The target is a PASTA domain-containing protein from Streptomyces.

Target sequence: MRTRTTAIVTAGLLLTTLTACGSSDKEDTKVDTPKPPAYTVANKKEKTKTGSADLVIPNATVAGAKAAIQDYAKTIDGLLNYSITVVRSNADKTYVCRGEWVKDEQAAEIYTGGRITSDTWPALDMNCPDPKGS

Starting nanobody, numbered sequentially along the chain: QVQLVESGGALVQPGGSLRLSCAASGFTFSRYVFRWYRQAPGKEREWVATISRGGKFTAYEDSVKGRFTISRDDARNTVYLQMNSLKPEDTAVYYCAKVNYDPNSFDLSYSWGQGTQVTVSS

Modelled complex:
């Protein structure tokens, strides 16, 4: 059975043209990424095992949103599953990217129905449809 | 057509045991994660237990851990909930749920059974 690696969705085509830092890794949570843009944490909700939060980044790009999600995920502690959503404002329900973080294989099976697979843990899967950046 | 049919709900005394079954049809059973939920009168439906594909992992809501056991029999297309040491607060309609998988979506959705009533009363 082939393990499905966490998909990193790259939107905006080839926005990094020259020697883009971090462009070498596309398939997992390992990142050598640009410094994240400033973001505000909103609507944070944490239960015993799960959590969710919004990251508010005015004028966010997909690349910036991914970097912010990765940065925020470093703060997750004591939890098994976390949903992180980047929006450009609290009033705008459309999102730039969503990240789903899971601590291990068990959490991936239990909380995501097995959608997230990875060779390394914790894992962070991102979906970046960004309807305003299309 | 996806079908989930729960059975085994009954009236029992505190401290008693019940085994709920969820018979599934209309899809490839082994490909899916299943959960049990319950809904007490006047309350929202709440998660009780989850079992992974193949049964490798299980998880439980804290108030039932150690008393309830979720299991699956892929040859019989059936999910079970063994409930021991039942308490009045376990009184609820119990629902089996198939977790729907979409590789392109973050949002999970569920196919539900119609539920089976469990009543714990002396």
């Amino acid at each position: 059975m082939r393990t499905r690696t966490t998909a990193i969705v790259t939107a905006g085509l080839l926005l990094t043209t020259l020697t883009a830092c971090g462009s070498s890794d596309k398939e997992d949570t390992k990142v050598d990424t640009p410094k994240p843009p400033a973001y505000t944490v909103a609507n944070k909700k944490e239960k015993t095992k799960t959590g969710s939060a919004d990251l508010v980044i005015p004028n966010a790009t997909v690349a910036g949103a991914k970097a912010a999600i990765q940065d925020y995920a470093k703060t997750i502690d004591g939890l098994l599953n976390y949903s992180i959503t980047v929006v450009r404002s609290n009033a705008d329900k459309t999102y730039v990217c969503r990240g789903e973080w899971v601590k291990d294989e068990q959490a991936a099976e239990i909380y995501t129905g097995g959608r997230i697979t990875s060779d390394t843990w914790p894992a962070l899967d991102m979906n970046c449809p960004d309807p305003k950046g299309s | 057509q996806v079908q989930l049919v729960e059975s085994g709900g009954a009236l029992v005394q505190p401290g008693g045991s019940l085994r709920l079954s969820c018979a599934a049809s209309g899809f490839t059973f082994s490909r899916y994660v299943f959960r049990w939920y319950r809904q007490a009168p006047g309350k929202e439906r709440e998660w009780v237990a989850t079992i992974s594909r193949g049964g490798k992992f299980t998880a439980y809501e804290d108030s039932v851990k150690g008393r309830f056991t979720i299991s699956r029999d892929d040859a019989r297309n059936t999910v079970y909930l063994q409930m021991n040491s039942l308490k009045p607060e376990d009184t609820a309609v119990y629902y089996c749920a198939k977790v729907n998988y979409d590789p392109n979506s973050f949002d999970l959705s569920y196919s539900w059974g119609q539920g089976t009533q469990v009543t714990v009363s002396s």

All structures and binding outcomes here are computational predictions, and none has been measured.

Q: In the starting binder, our first template, T50 rests against target I110, Y101 against target R115 and L108 against target T112. What do T50L, Y101F and L108R do together?

A: The mutant is predicted to bind far worse, with no reliable placement on the target. Crowding at 50 or the new charge at 108 could be responsible, but their effects cannot be separated.

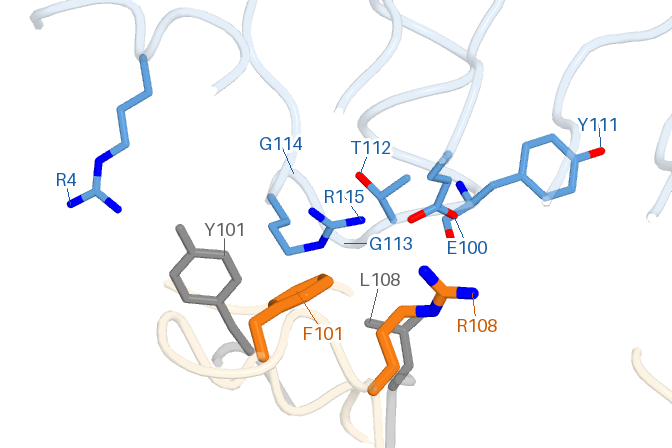
Y101F and L108R overlaid on the template's pose near target T112 and R115, with old side chains gray, new ones orange and target residues blue. Each close-up shows one of several predicted models, with close polar atoms joined by dashes; a bond that most other predictions lack is treated as absent in the text.

Q: Binder S52 touches target E109, Y101 meets target R115, and F106 lies across target R98, G99, E100, R115, D125, M126 and N127. How do S52N, Y101Q and F106R fare?

A: Predicted binding is much worse, and the complex is uncertain. One plausible cause is trading a broadly packed ring for a positive charge beside two target arginines.

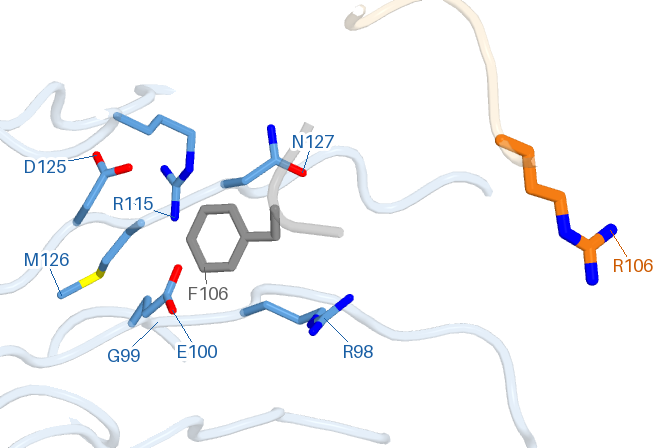
F106R overlaid on the template's pose, with target R98, E100, R115 and M126.

Q: Binder R35 hydrogen-bonds to the backbone of target I110, R53 forms a salt bridge with target E109, and T58 grazes target Q106 and I110. What about R35L, R53Y and T58V?

A: This combination is expected to bind far worse and has no trustworthy pose. Leucine's side chain cannot donate the hydrogen bond, which may be part of the cost.

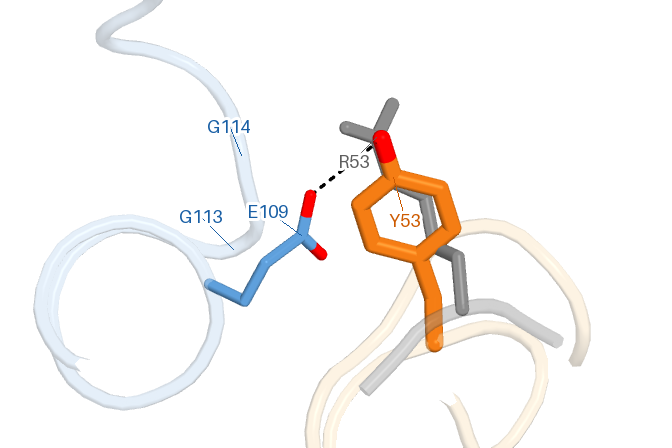
R53Y beside target E109, G113 and G114.

Q: In CDR2, binder K56 makes a salt bridge to E105 on a target helix. What happens with K56I alone?

A: The mutant is predicted to bind much worse, and its position becomes uncertain. Isoleucine cannot pair with glutamate, so the salt bridge probably matters.

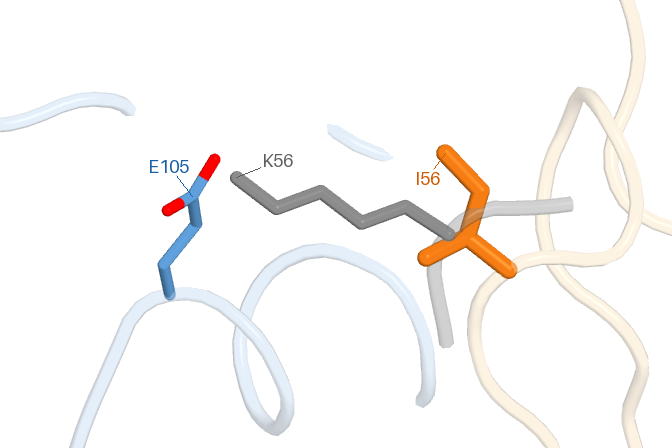
K56I next to target E105.

Q: Binder L108, in CDR3, leans on target T112. Does shifting its branch point with L108I matter?

A: Predicted binding is about the same, so the template stays. I108 only brushes target Y111. Elsewhere, binder R53 gains a hydrogen bond to the backbone of target G113, binder Y101 reaches target T112, and binder N104 forms a backbone hydrogen bond with target N127. These gains may offset the looser fit.

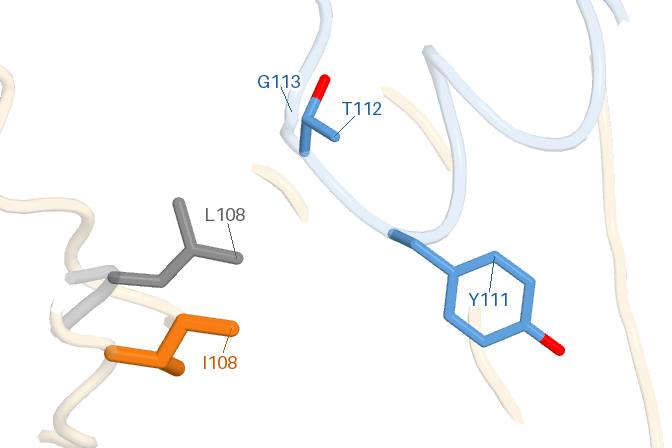
L108I with target Y111, T112 and G113.

Q: Binder R31 has no lasting target contact, R53 pairs with target E109, and S105 skims target R115. What comes of R31K, R53F and S105N?

A: This mutant is predicted to bind better and becomes the template. Binder F53 lies against target E109 and G114, and binder S52 gains a hydrogen bond to that glutamate. K31 still makes no lasting contact, and N105 remains marginal. A ring settling onto a glycine-rich loop is a reasonable explanation, though no mutant isolates R53F.

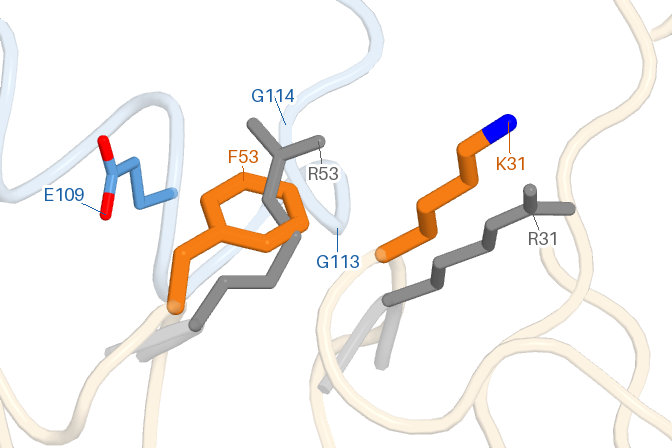
R53F and R31K, with target E109, G113 and G114.

Q: Binder S52, in CDR2, now both touches and hydrogen-bonds to target E109. What does S52Y do?

A: It is predicted to bind far worse, with no dependable pose. Tyrosine keeps a hydroxyl but holds it much farther out, on a ring that probably does not fit.

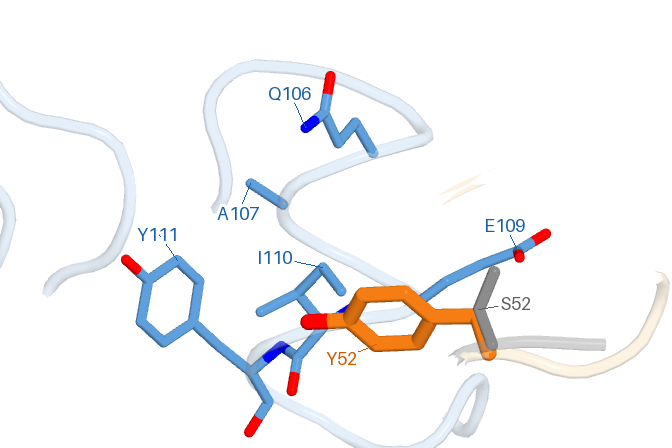
S52Y overlaid on the template's pose, near target Q106, E109 and I110.

Q: Binder V33 sits on target G113, S52 bonds to target E109, and D107 forms a salt bridge with target R98. How does the template take V33L, S52N and D107W?

A: Modelled binding is much worse, and no clear arrangement emerges. All three side chains grow and a charge pair is removed, so crowding and lost attraction may both contribute.

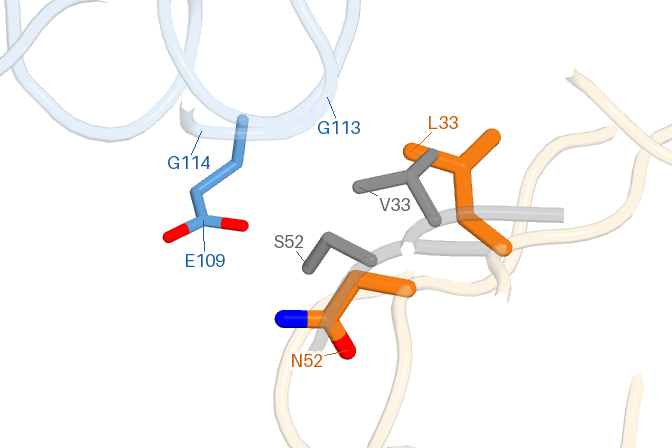
V33L and S52N beside target E109, G113 and G114.

Q: Binder S52 engages target E109, V99 lightly meets target G113, and F106 covers the target strands around G99 and M126. What follows from S52R, V99D and F106W?

A: The mutant is expected to bind far worse and cannot be placed reliably. Arginine may be too long for position 52 despite complementing the glutamate's charge, but either other replacement could also hurt.

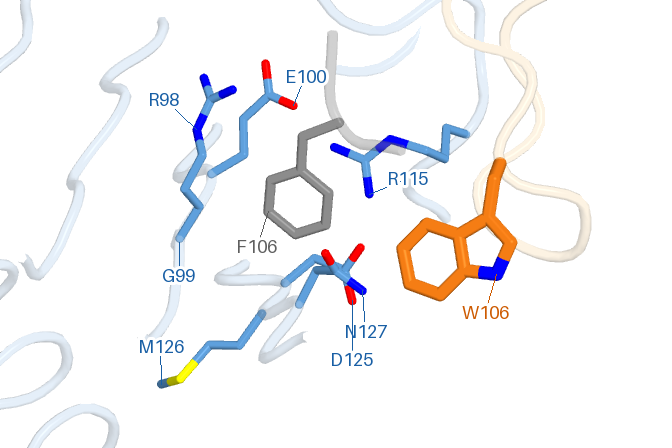
F106W overlaid on the template's pose, among target R98, E100, R115 and M126.

Q: Binder K56 pairs with target E105, Y101 rests on target R115, and N104 just reaches target N127. What is the effect of K56N, Y101E and N104L?

A: Binding is predicted to be far worse, with the geometry unresolved. As with K56I, the positive charge at 56 is gone, which might be enough to explain it.

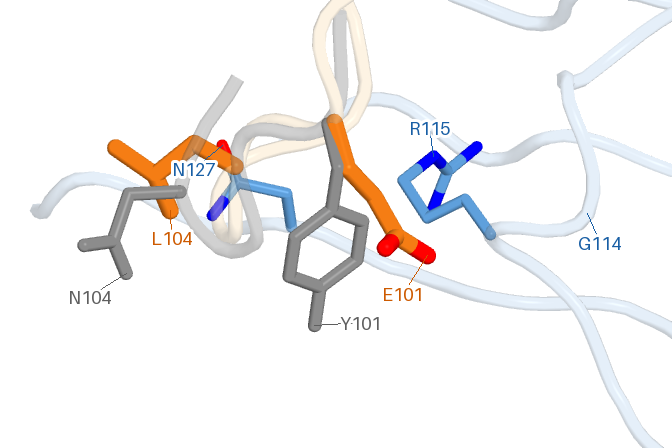
Y101E and N104L overlaid on the template's pose, with target G114, R115 and N127.

Q: Binder F57 spans E105, Q106, E109 and I110 of the target helix, while S52 bonds to target E109 and T58 grazes target Q106 and I110. Where do S52Y, F57W and T58R lead?

A: They lead to much worse predicted binding and no credible pose. S52Y does that by itself, so we learn little about the other two replacements.

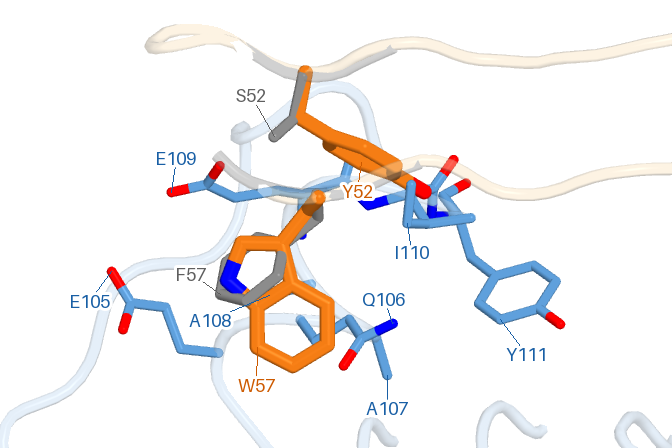
F57W and S52Y overlaid on the template's pose, along target E105 to Y111.

Q: What if F57H alone changes the binder ring that covers target E105, Q106, E109 and I110?

A: The mutant is predicted to bind worse. Histidine keeps contact with target Q106, E109 and I110 but loses E105. A smaller, more polar ring probably covers the helix less well.

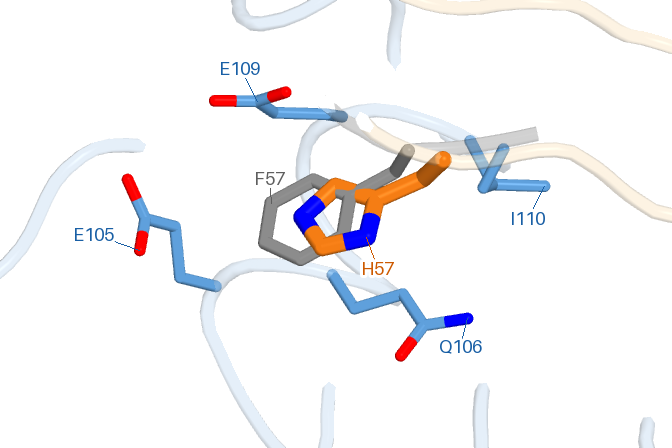
F57H against target E105, Q106, E109 and I110.

Q: And what does F57E do to the same contact with the target helix?

A: Predicted binding is far worse, leaving no reliable complex to inspect. Glutamate removes the ring and would put a negative charge near target E105 and E109, likely adding repulsion to lost packing.

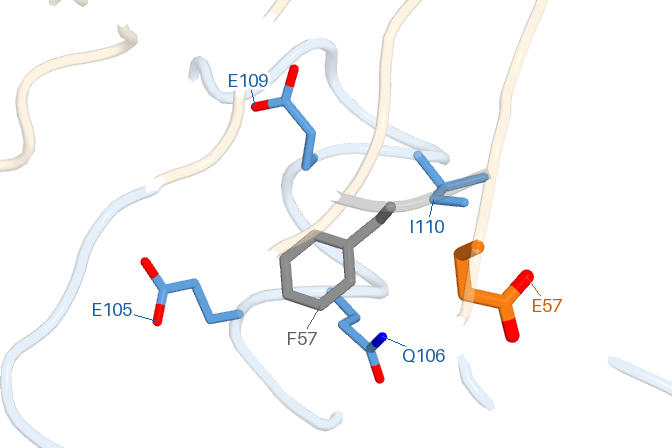
F57E with target E105, Q106, E109 and I110.

Q: Back at binder S52, the hydrogen-bond partner of target E109, how does S52D compare?

A: It is expected to bind much worse, and its placement is doubtful. Charged aspartate cannot donate serine's hydrogen bond and probably repels the glutamate. Like every replacement tried here, it is also larger than serine.

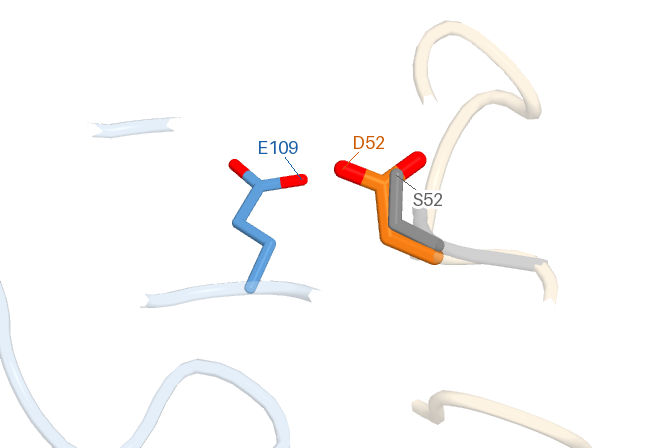
S52D overlaid on the template's pose beside target E109.

Q: Binder Y101, in CDR3, lies against R115 in a target loop. What does Y101T bring?

A: The mutant is predicted to bind far better and takes over as the template. Binder T101 keeps the contact with target R115 and adds target G113. A short, branched side chain may let CDR3 sit closer to this loop. The phenylalanine, glutamine and glutamate tried earlier are all longer, though they came with other replacements and cannot be judged alone.

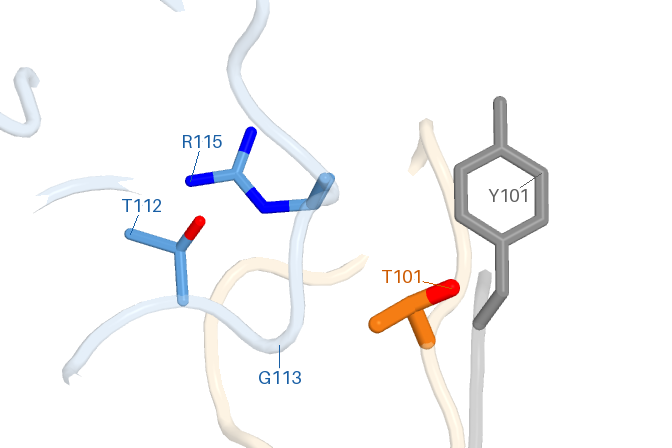
Y101T near target T112, G113 and R115.

Q: Binder R35 bonds to the backbone of target I110, T50 touches the same residue, and D107 pairs with target R98. What happens with R35H, T50S and D107T?

A: Computed binding is far worse. Binder S50 still meets target I110, but H35 hardly reaches it, and T107 only brushes target R98. Other contacts vanish too: binder A59 with target I110, binder T101 with target R115, and binder F106 with target D125. Losing both the hydrogen bond and the salt bridge may loosen the whole interface.

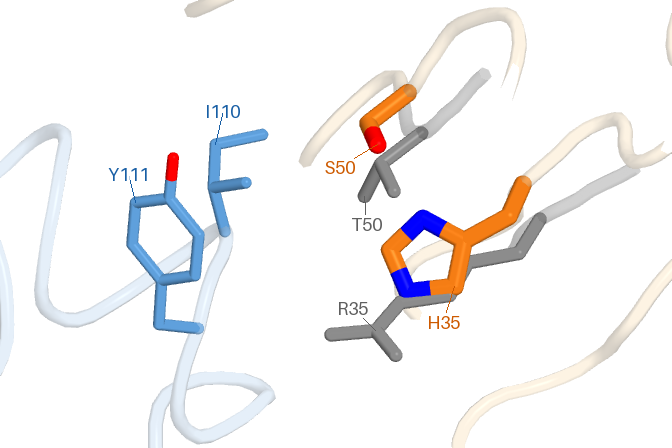
R35H and T50S beside target I110 and Y111.

The best design overall carries R31K, R53F, Y101T and S105N. It is predicted to bind far better than the start, with a confidently modelled interface.

Final sequence: QVQLVESGGALVQPGGSLRLSCAASGFTFSKYVFRWYRQAPGKEREWVATISFGGKFTAYEDSVKGRFTISRDDARNTVYLQMNSLKPEDTAVYYCAKVNTDPNNFDLSYSWGQGTQVTVSS

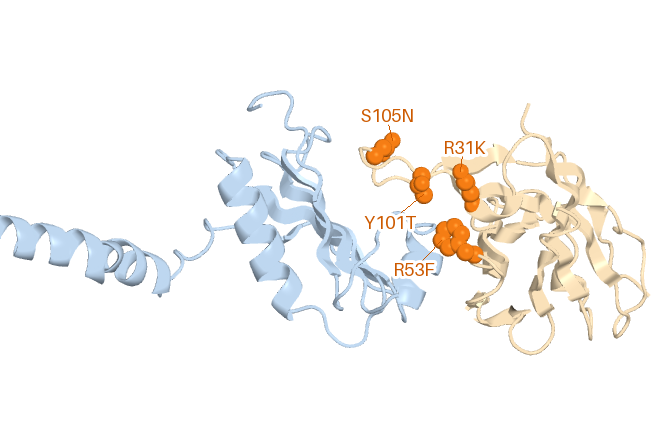
The whole final complex, with the target pale blue, the binder pale orange and side chains that differ from the start as orange spheres.

Along the target's acidic helix, the predictions favor a positive charge at binder position 56 for target E105, a small hydrogen-bond donor at 52 for target E109, and phenylalanine at 57. Binder R35, T50 and A59 surround target I110, although none is tested alone.

At the target loop from G113 to R115, they favor a compact threonine at binder position 101 and, less certainly, phenylalanine at 53, with binder V33 and L108 adding contacts nearby. Against the target strands, the best design keeps the broad ring contact of binder F106 and the salt bridge from binder D107 to target R98, both changed only in combinations.

The predictions argue most clearly against bulk or negative charge at binder position 52, a polar or acidic residue at 57, and giving up the charge at 56.